Residue replacements in a minibinder against a DUF5082 protein

The target is the DUF5082 domain-containing protein of Latilactobacillus graminis.

Target sequence: MEQAAIGREIAQMSSKVGSLFASSATDTAKRNQLKKALEKLNRLTDPFSDEISKANEVLLIETNDWNGDRKDKAEEAIDSLAKSLSSLKNKLEDAKGDIEAEIGSLNGKINAHNNTMAALKKLISSKTNEMKHLND

Starting binder sequence: MSDLEEYAKDYSSKKLASLLKIVKRFIKEAKKKGDKKLEKKLEKLYKRVVKIRKLLKKIVKELKKIDKKFKDKDDDD

Backbone model:
């Protein structure tokens, strides 16, 4: 291989390293911002879940003092409320899971960029030494 | 992130408001019948669901911020 061709390869790999560094920095900033947003969200969702648990304790209402159609309608409304609160808790857990999955995806991208950069830096070193031997 | 977008639409808070109206009707029925034990339990439940609804509104606002900021908008390369 001629010295000019090796120099062009080094320049192309160096440009790619710069691009990967920028992408990795962008993904890292996005991941860190998302982690902070999740922490802020958790400060709201903790008391939310606690209040649902306390509401569920009250939903275990004994209505033996009521008779007839009014008791049946009250129990139906209480059951609907319990199901609604359970659904809200589950949907919130799913939403937080989506955020955690995005953080995991960004970690994977950051690792892939960093691994590719490390491999390219080794190739740049190898090609630089190859060029020095041609001058010998 | 589809669950985040659906949650952020805040329709769950409206459903709780409807259920609160039903609970309030049963508080009135418990008062009419003189069932003070049930009346107190339903009032406690009402107050807790009001708190849950207030927290839900705050949670929805935070989810909307996250969805808007991280939905692969103009600044993603």
């Amino acid at each position: 291989m001629e010295q000019a061709a090796i120099g062009r390869e080094i320049a192309q790999m160096s440009s790619k390293v710069g691009s990967l560094f920028a992408s990795s920095a962008t993904d890292t900033a996005k991941r860190n911002q998302l982690k902070k947003a999740l922490e802020k969200l958790n400060r709201l969702t903790d008391p939310f879940s606690d209040e649902i648990s306390k509401a569920n304790e009250v939903l275990l209402i004994e209505t033996n003092d009521w008779n007839g159609d009014r008791k049946d309608k009250a129990e139906e409304a209480i059951d609907s409320l319990a199901k609604s609160l359970s659904s809200l808790k589950n949907k919130l857990e799913d939403a937080k899971g989506d955020i955690e999955a995005e953080i995991g995806s960004l970690n994977g991208k950051i690792n892939a960029h960093n691994n590719t950069m490390a491999a390219l830096k080794k190739l740049i070193s190898s090609k630089t030494n190859e060029m020095k031997h041609l001058n010998d | 992130m589809s669950d985040l977008e659906e949650y952020a639409k805040d329709y769950s808070s409206k459903k709780l408001a409807s259920l609160l109206k039903i609970v309030k009707r049963f508080i009135k029925e418990a008062k009419k019948k003189g069932d003070k034990k049930l009346e107190k339990k339903l009032e406690k439940l009402y107050k807790r669901v009001v708190k849950i609804r207030k927290l839900l509104k705050k949670i929805v606002k935070e989810l909307k911020k996250i969805d808007k900021k991280f939905k692969d908008k103009d600044d993603d390369d």

All structures and changes in binding described here are computed predictions, unconfirmed by measurement.

1. Q: The starting binder is the first reference, and replacements always name binder residues. What does A30F/F70E do? Ala30, in helix 1, has no steady target contact; Phe70, in helix 2, rests against target Lys30, Gln33 and Leu34. A: The design ranks far worse. Phe30 finds no partner, while Glu70 forms a salt bridge with target Lys30 but sits near the like charge of target Glu102. Trading nonpolar contact for mixed electrostatics may be costly, though the bulk at position 30 could also matter.

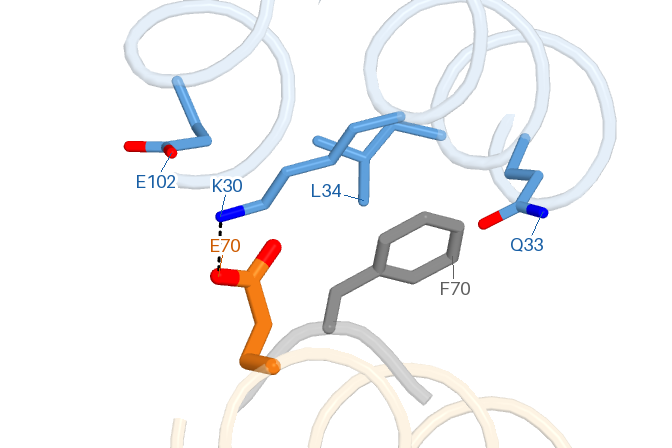
F70E near target Lys30, Gln33, Leu34 and Glu102, with the old side chain gray, the new one orange and target residues blue. Only one of the repeated predictions is pictured each time, with dashes for its possible hydrogen bonds; the text counts only contacts that most of the models share.

2. Q: What about L38A/L42Y/K65Y, all in helix 2? Leu38 touches target Trp66, Leu42 has no steady contact, and Lys65 lies near the positive target Lys40. A: Predicted affinity increases, and this design becomes the reference. Ala38 meets target Thr63 and Trp66, Tyr42 grazes target Trp66, Lys71 and Glu75, and Tyr65 makes no lasting contact. Less charge repulsion and a closer fit against the target loop are both plausible reasons.

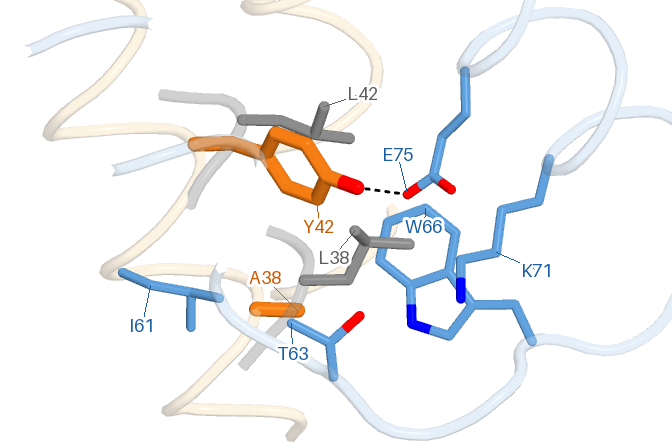
L42Y and L38A with target Ile61, Thr63, Trp66, Lys71 and Glu75.

3. Q: How does E29A/K58M/I59G fare? Glu29, in helix 1, touches target Trp66 and pairs with target Arg70. In helix 2, Lys58 meets target Leu44, and Ile59 nestles among target Leu44, Thr45, Phe48 and Leu92. A: It ranks much worse. The binder shifts, Ala29 loses both partners, Met58 keeps its contact, and Gly59 hardly reaches the target. Glycine probably leaves a hydrophobic hollow unfilled, and it tends to destabilize helices.

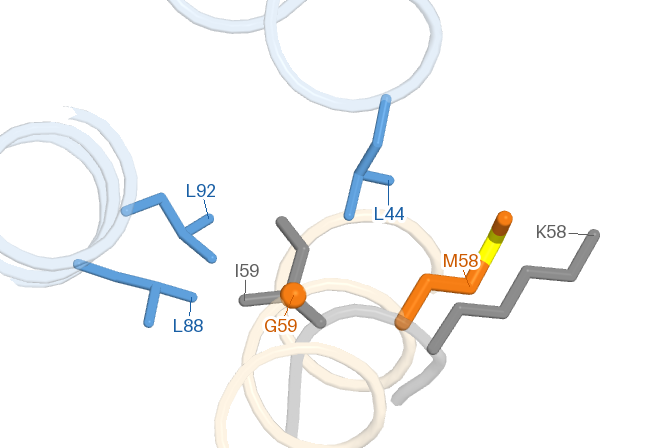
I59G and K58M near target Leu44, Leu88 and Leu92, with the old binder overlaid on the new pose.

4. Q: What follows from L19Y/R48W/K58S? Leu19, in helix 1, touches target Ile78 and Leu81. Arg48, in helix 2, forms a salt bridge with target Glu51 and lies against target Lys54 and Ala55; Lys58 meets target Leu44. A: Predicted affinity is about unchanged. Tyr19 hydrogen-bonds to target Ser80, Trp48 bonds to the backbone of target Glu51 and reaches target Leu85, and Ser58 retains its contact. The new interactions may simply offset the lost salt bridge.

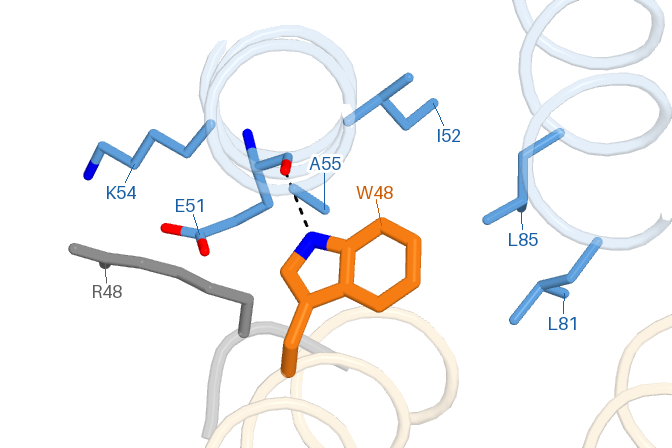
R48W with target Glu51, Lys54, Ala55 and Leu85.

5. Q: And L19I/F26I/Y42K? Leu19 sits on target Ile78 and Leu81, Phe26 in helix 1 on target Trp66 and Ala74, and Tyr42 brushes target Trp66, Lys71 and Glu75. A: The design ranks worse. Ile19 keeps only target Leu81, Ile26 keeps only target Ala74, and Lys42 pairs with target Glu62. One salt bridge apparently fails to make up for thinner packing where two aromatic rings are gone.

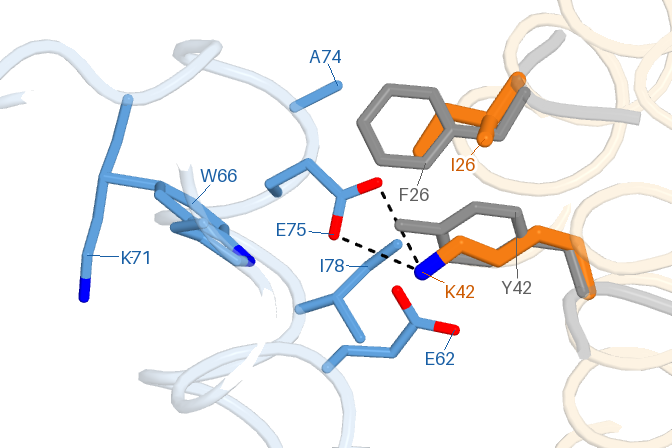
F26I and Y42K near target Glu62, Trp66, Lys71 and Ala74.

6. Q: What happens with E29P/I59G/E62Q? Binder Glu29 contacts target Trp66 and Arg70, Ile59 occupies its site by target Phe48, and binder Glu62, in helix 2, touches target Lys40 and Leu41. A: Predicted affinity decreases. Pro29 keeps both neighbors without the salt bridge, Gln62 hydrogen-bonds to the backbone of target Ala37, and Gly59 only skims target Leu41 and Thr45. The emptied site is again a suspect, as is a proline within a helix.

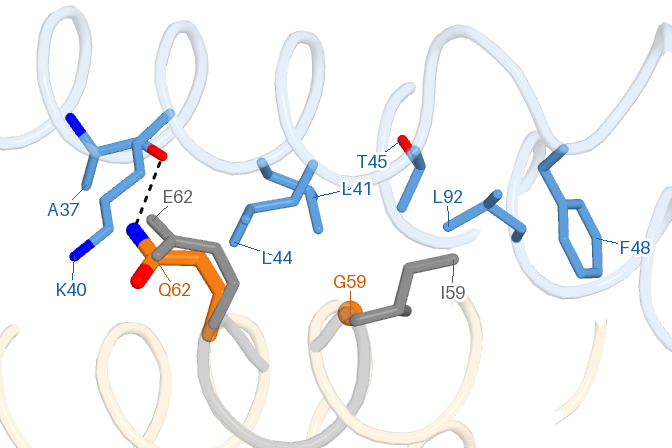
E62Q and I59G with target Ala37, Lys40, Leu41, Thr45 and Phe48.

7. Q: Where does A30H/I52K land? Ala30 just brushes target Trp66, while binder Ile52, in helix 2, sits among target Phe48, Glu51, Ile52 and Leu85. A: It ranks far worse than the reference. The binder moves, His30 has no steady partner, and Lys52 loses target Phe48 and Leu85. Burying a charge in this largely nonpolar site is likely unfavorable, although position 30 has also grown bulkier, as in design 1.

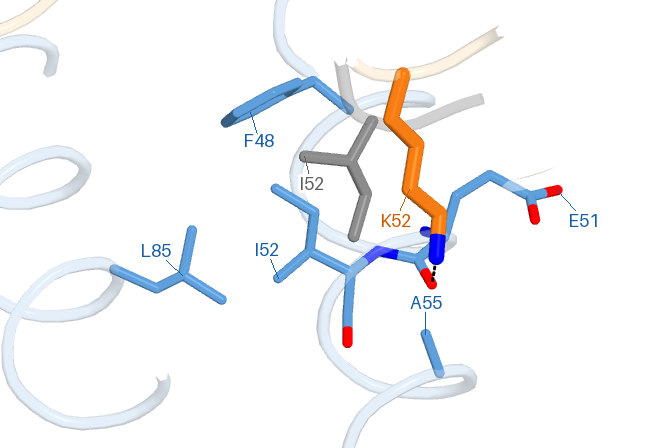
I52K with target Phe48, Glu51, Ile52 and Leu85.

8. Q: What is the effect of K15R/K41F? Lys15, in helix 1, has no steady contact. Lys41, in helix 2, runs along target Val58, Leu59, Ile61 and Thr63, hydrogen-bonding to that Ile61's backbone. A: Predicted affinity decreases. Arg15 grazes target Ser84 and Ser87, and Phe41 reaches target Trp66, Ala74 and Ile78 in a shifted pose, while binder Phe26 loses its partners. The ring cannot supply lysine's hydrogen bond and may displace its neighbor.

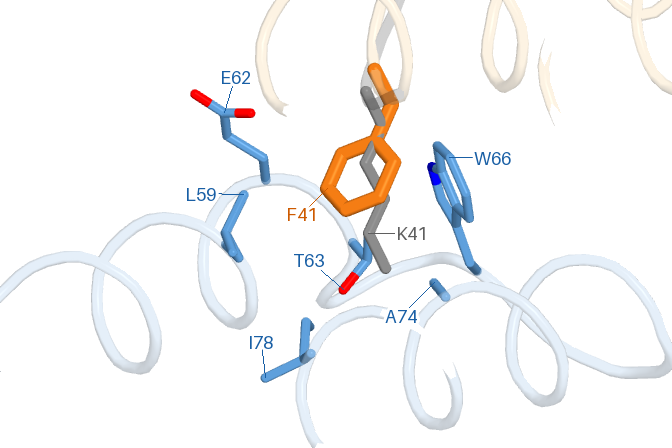
K41F near target Leu59, Thr63, Trp66, Ala74 and Ile78, with the old binder overlaid on the new pose.

9. Q: How does Y11F/E62V compare? Tyr11, in helix 1, lies on target Ser84 and Leu88; binder Glu62 lies on target Lys40 and Leu41. A: This design ranks better and is the new reference, with both replacements carried forward. Phe11 adds target Leu85 to its contacts, and Val62 keeps the same two neighbors. Each removes a polar group beside target leucines, which may lower the cost of shedding water, but their contributions cannot be separated.

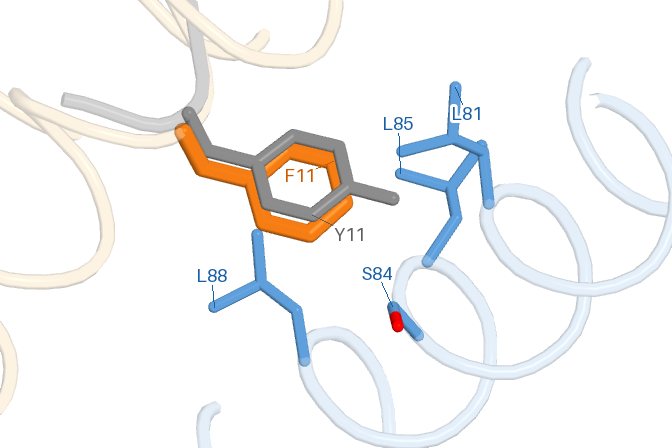
Y11F with target Leu81, Ser84, Leu85 and Leu88.

10. Q: What does I52M/K69I/F70M bring? Binder Ile52 contacts target Phe48, Glu51, Ile52 and Leu85. Late in helix 2, Lys69 hydrogen-bonds to target Gln33, and Phe70 now has no steady contact. A: The ranking holds about level. Met52 keeps all four partners, Ile69 touches target Lys30, Gln33 and Leu34, and Met70 meets target Leu34 and Glu102. Methionine seems an adequate nonpolar substitute at 52, and the added packing may balance the lost hydrogen bond.

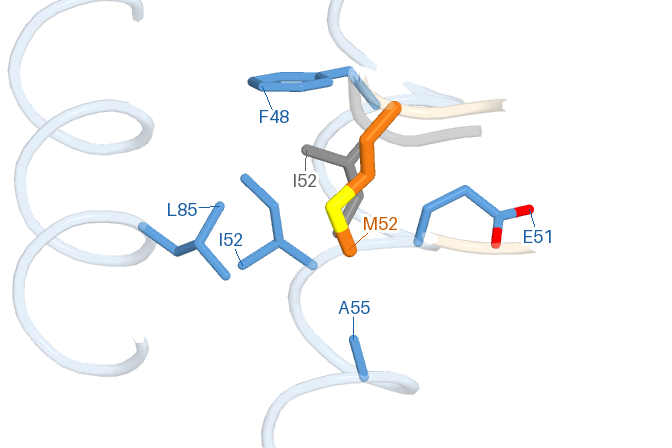
I52M with target Phe48, Glu51, Ile52 and Leu85.

11. Q: And E29M/A30D/I52L? Glu29 touches target Trp66, Ala30 grazes it, and binder Ile52 fills its site between target Phe48 and Leu85. A: Predicted affinity hardly moves. Met29 adds target Arg70, Asp30 rests on target Trp66, and Leu52 loses only target Leu85. Position 52 appears to accept different nonpolar shapes, and Glu29 looks dispensable.

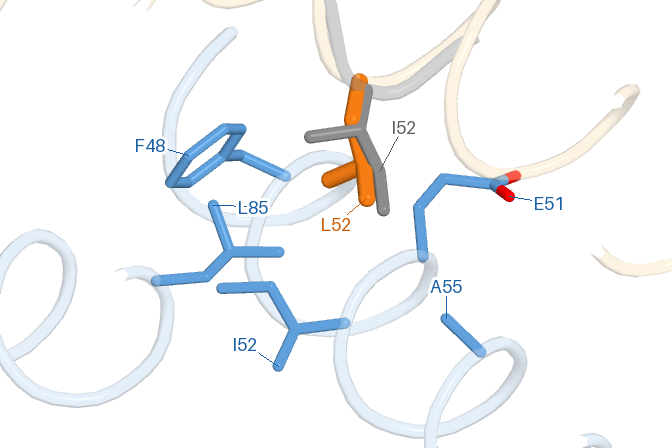
I52L with target Phe48, Glu51, Ile52 and Leu85.

12. Q: What comes of L4I/K69I/D76N? Leu4, early in helix 1, touches target Lys91 and Leu92; Lys69 bonds to target Gln33; Asp76, at the end of helix 2, has no steady partner. A: The design ranks about the same. Ile4 keeps both contacts, Ile69 lies against target Gln33 and Leu34, and Asn76 stays out of the interface. These positions near the binder's ends seem tolerant of such changes.

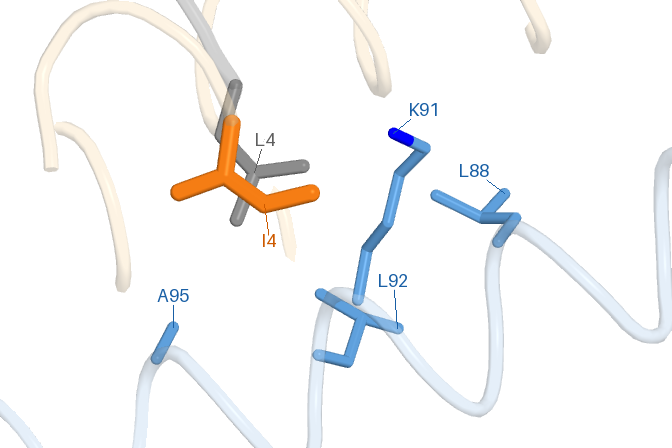
L4I with target Leu88, Lys91, Leu92 and Ala95.

13. Q: How does L19I/K44T/I52T fare? Leu19 meets target Ile78 and Leu81, Lys44 in helix 2 meets target Val58, and binder Ile52 has its four partners around target Phe48. A: Predicted affinity stays much the same. Ile19 adds target Ala77, Thr44 keeps its contact, and Thr52 retains only target Phe48. Even a smaller, uncharged residue seems acceptable at 52. L19I is tolerated here, pointing to positions 26 or 42 for the decline in design 5.

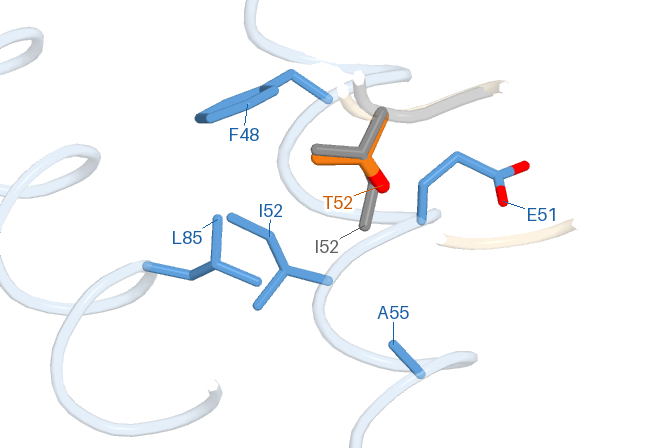
I52T with target Phe48, Glu51, Ile52 and Leu85.

14. Q: What about Y7A/I52M? Tyr7, in helix 1, rests on target Leu88, and binder Ile52 on target Phe48, Glu51, Ile52 and Leu85. A: This one ranks worse. Ala7 no longer holds a target contact, while Met52 keeps all but target Leu85. Since I52M is tolerated in design 10, losing the ring over target Leu88 is the likelier cause.

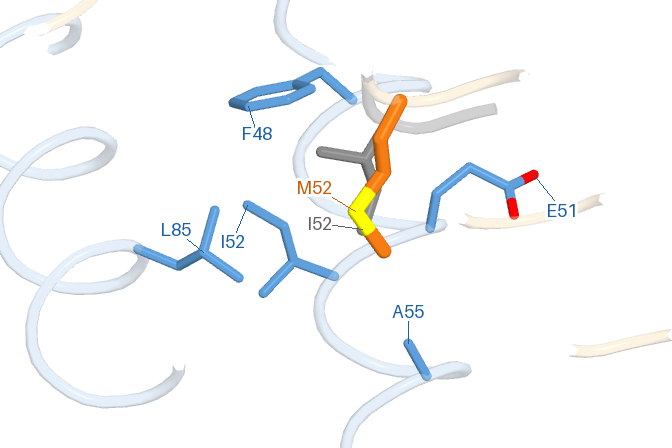
I52M near target Phe48, Glu51, Ile52, Ala55 and Leu85.

15. Q: What happens with K37P/L45Y/R48H, in helix 2? Lys37 hydrogen-bonds to the backbone of target Glu62, Leu45 touches target Ala55 and Leu59, and Arg48 pairs with target Glu51. A: The ranking is essentially unchanged. Pro37 only skims target Thr63 and Asp65, Tyr45 extends to target Ile78, and His48 hydrogen-bonds to target Glu51. As in design 4, the salt bridge seems replaceable, and there appears to be room for a ring at 45.

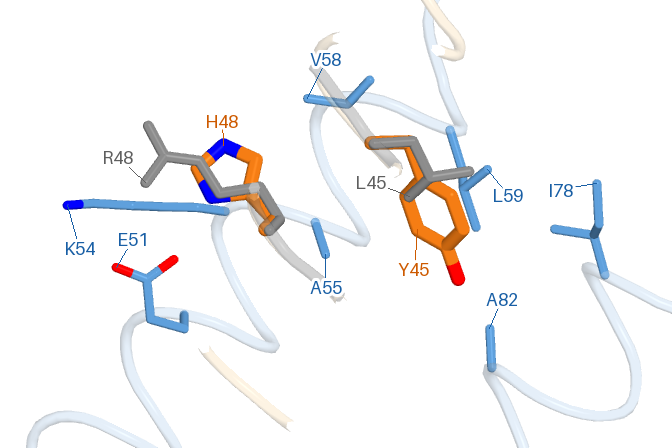
R48H and L45Y with target Glu51, Lys54, Ala55, Leu59 and Ile78.

16. Q: Where does F26E/L55A/I59M land? Phe26 now lies on target Lys71, Ala74, Glu75 and Ile78. Leu55, in helix 2, covers target Pro47 and Phe48, and Ile59 contacts target Leu44, Thr45, Phe48 and Leu92. A: Predicted affinity decreases sharply. Glu26 turns to target Trp66 and pairs with target Arg70, Ala55 makes only glancing contact, and Met59 loses target Leu44 and Phe48 while gaining target Leu41. Three hydrophobic contacts change together, and any could be responsible.

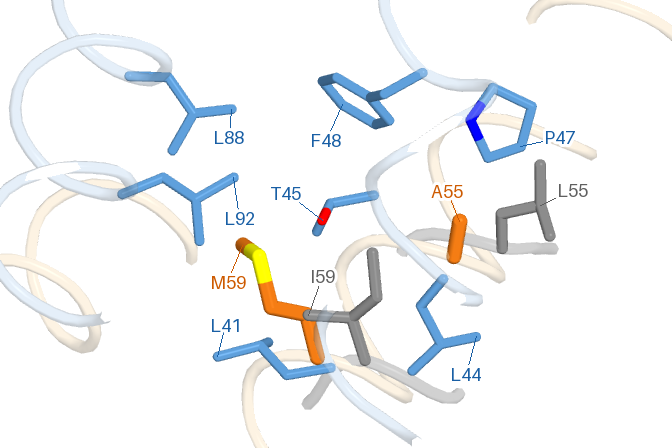
I59M and L55A with target Leu41, Leu44, Thr45, Pro47, Phe48 and Leu92.

17. Q: What does I22L/I59L do? Ile22, in helix 1, touches target Ile78, and Ile59 sits among target Leu44, Thr45, Phe48 and Leu92. A: The design ranks far worse. Leu22 merely grazes target Ala77, Leu59 keeps only target Leu44, and binder Phe26 loses target Glu75 and Ile78. Leucine and isoleucine are isomers, so branching, rather than size or hydrophobicity, probably matters at one or both sites.

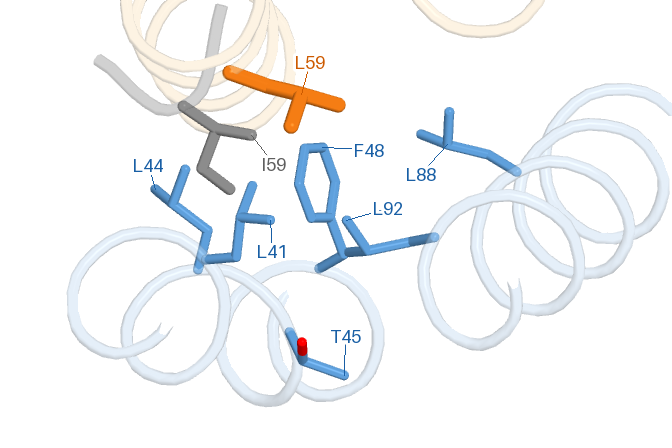
I59L with target Leu44, Thr45, Phe48 and Leu92.

18. Q: And D35N/K73G? Asp35, in the loop between the binder's helices, hydrogen-bonds to target Trp66 but lies near the negative target Asp65. Lys73, late in helix 2, has no steady contact. A: There is little change in predicted affinity. Asn35 only brushes target Thr63 and Asp65, and Gly73 stays clear of the target. The lost bond and the relieved repulsion may cancel.

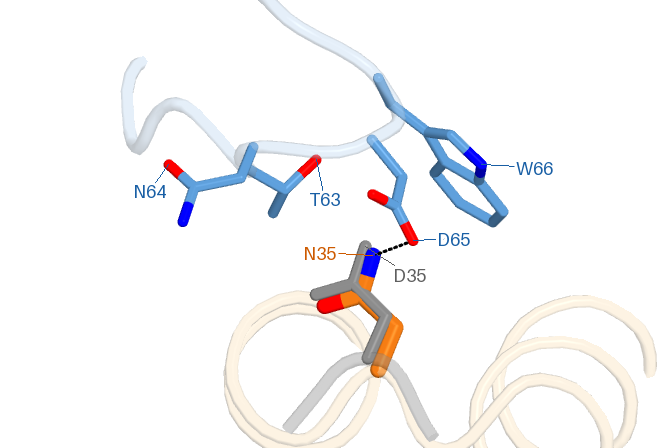
D35N with target Thr63, Asn64, Asp65 and Trp66.

19. Q: How does Y7M/K41M/I52R compare? Tyr7 lies on target Leu88, Lys41 hydrogen-bonds to the backbones of target Leu59 and Ile61, and binder Ile52 sits between target Phe48 and Leu85. A: It ranks much worse. Met7 touches target Ser87, Leu88 and Lys91; Met41 loses the backbone bonds and meets only target Glu62; Arg52 pairs with target Glu51 but abandons the nonpolar site. Charge at 52 and the missing lysine both echo earlier declines, so neither can be singled out.

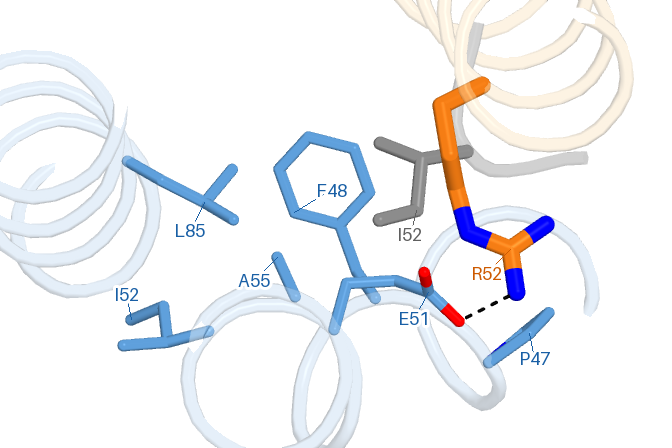
I52R with target Phe48, Glu51, Ile52 and Leu85.

The best overall is design 9, which carries Y11F/L38A/L42Y/E62V/K65Y and ranks better than the start, with a confidently predicted interface.

Final binder sequence: MSDLEEYAKDFSSKKLASLLKIVKRFIKEAKKKGDKKAEKKYEKLYKRVVKIRKLLKKIVKVLKYIDKKFKDKDDDD

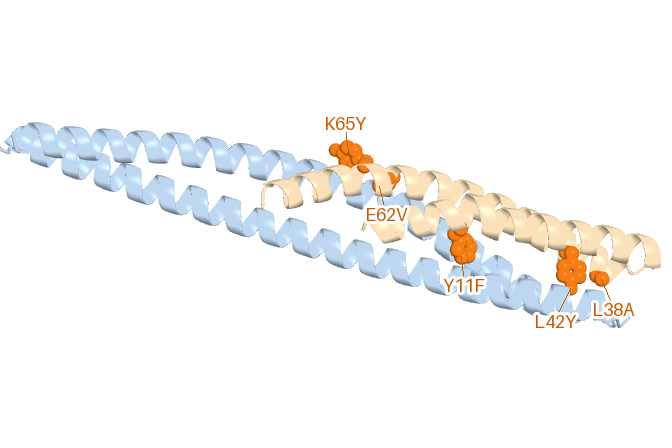
The final complex, with the target pale blue, the binder pale orange and the side chains that differ from the start as orange spheres.

What does this target want? The predictions favor two binder helices covering its nonpolar surface with well-fitting side chains, though every design combines replacements, so each preference is an inference. On helix 1, they favor aromatic rings at 7 and 11 against target Leu88, and Ile22 and Phe26 against target Ile78. On helix 2, they favor an uncharged residue at 52, Leu55 and especially Ile59 around target Phe48, along with Lys41 bonding to the target backbone at Leu59 and Ile61. Ala38 and Tyr42 near the target loop, and uncharged Val62 and Tyr65 near target Lys40 and Ala37, come with the gains. Binder positions 4, 19, 44, 45, 48 and 69 appear more forgiving.

The predictions disfavor positive charge at 52, glycine, leucine or methionine at 59, a nonpolar residue at 41, loss of the ring at 7 or 26, and possibly a ring at 30. Designs that give up hydrophobic packing for a new salt bridge repeatedly rank worse.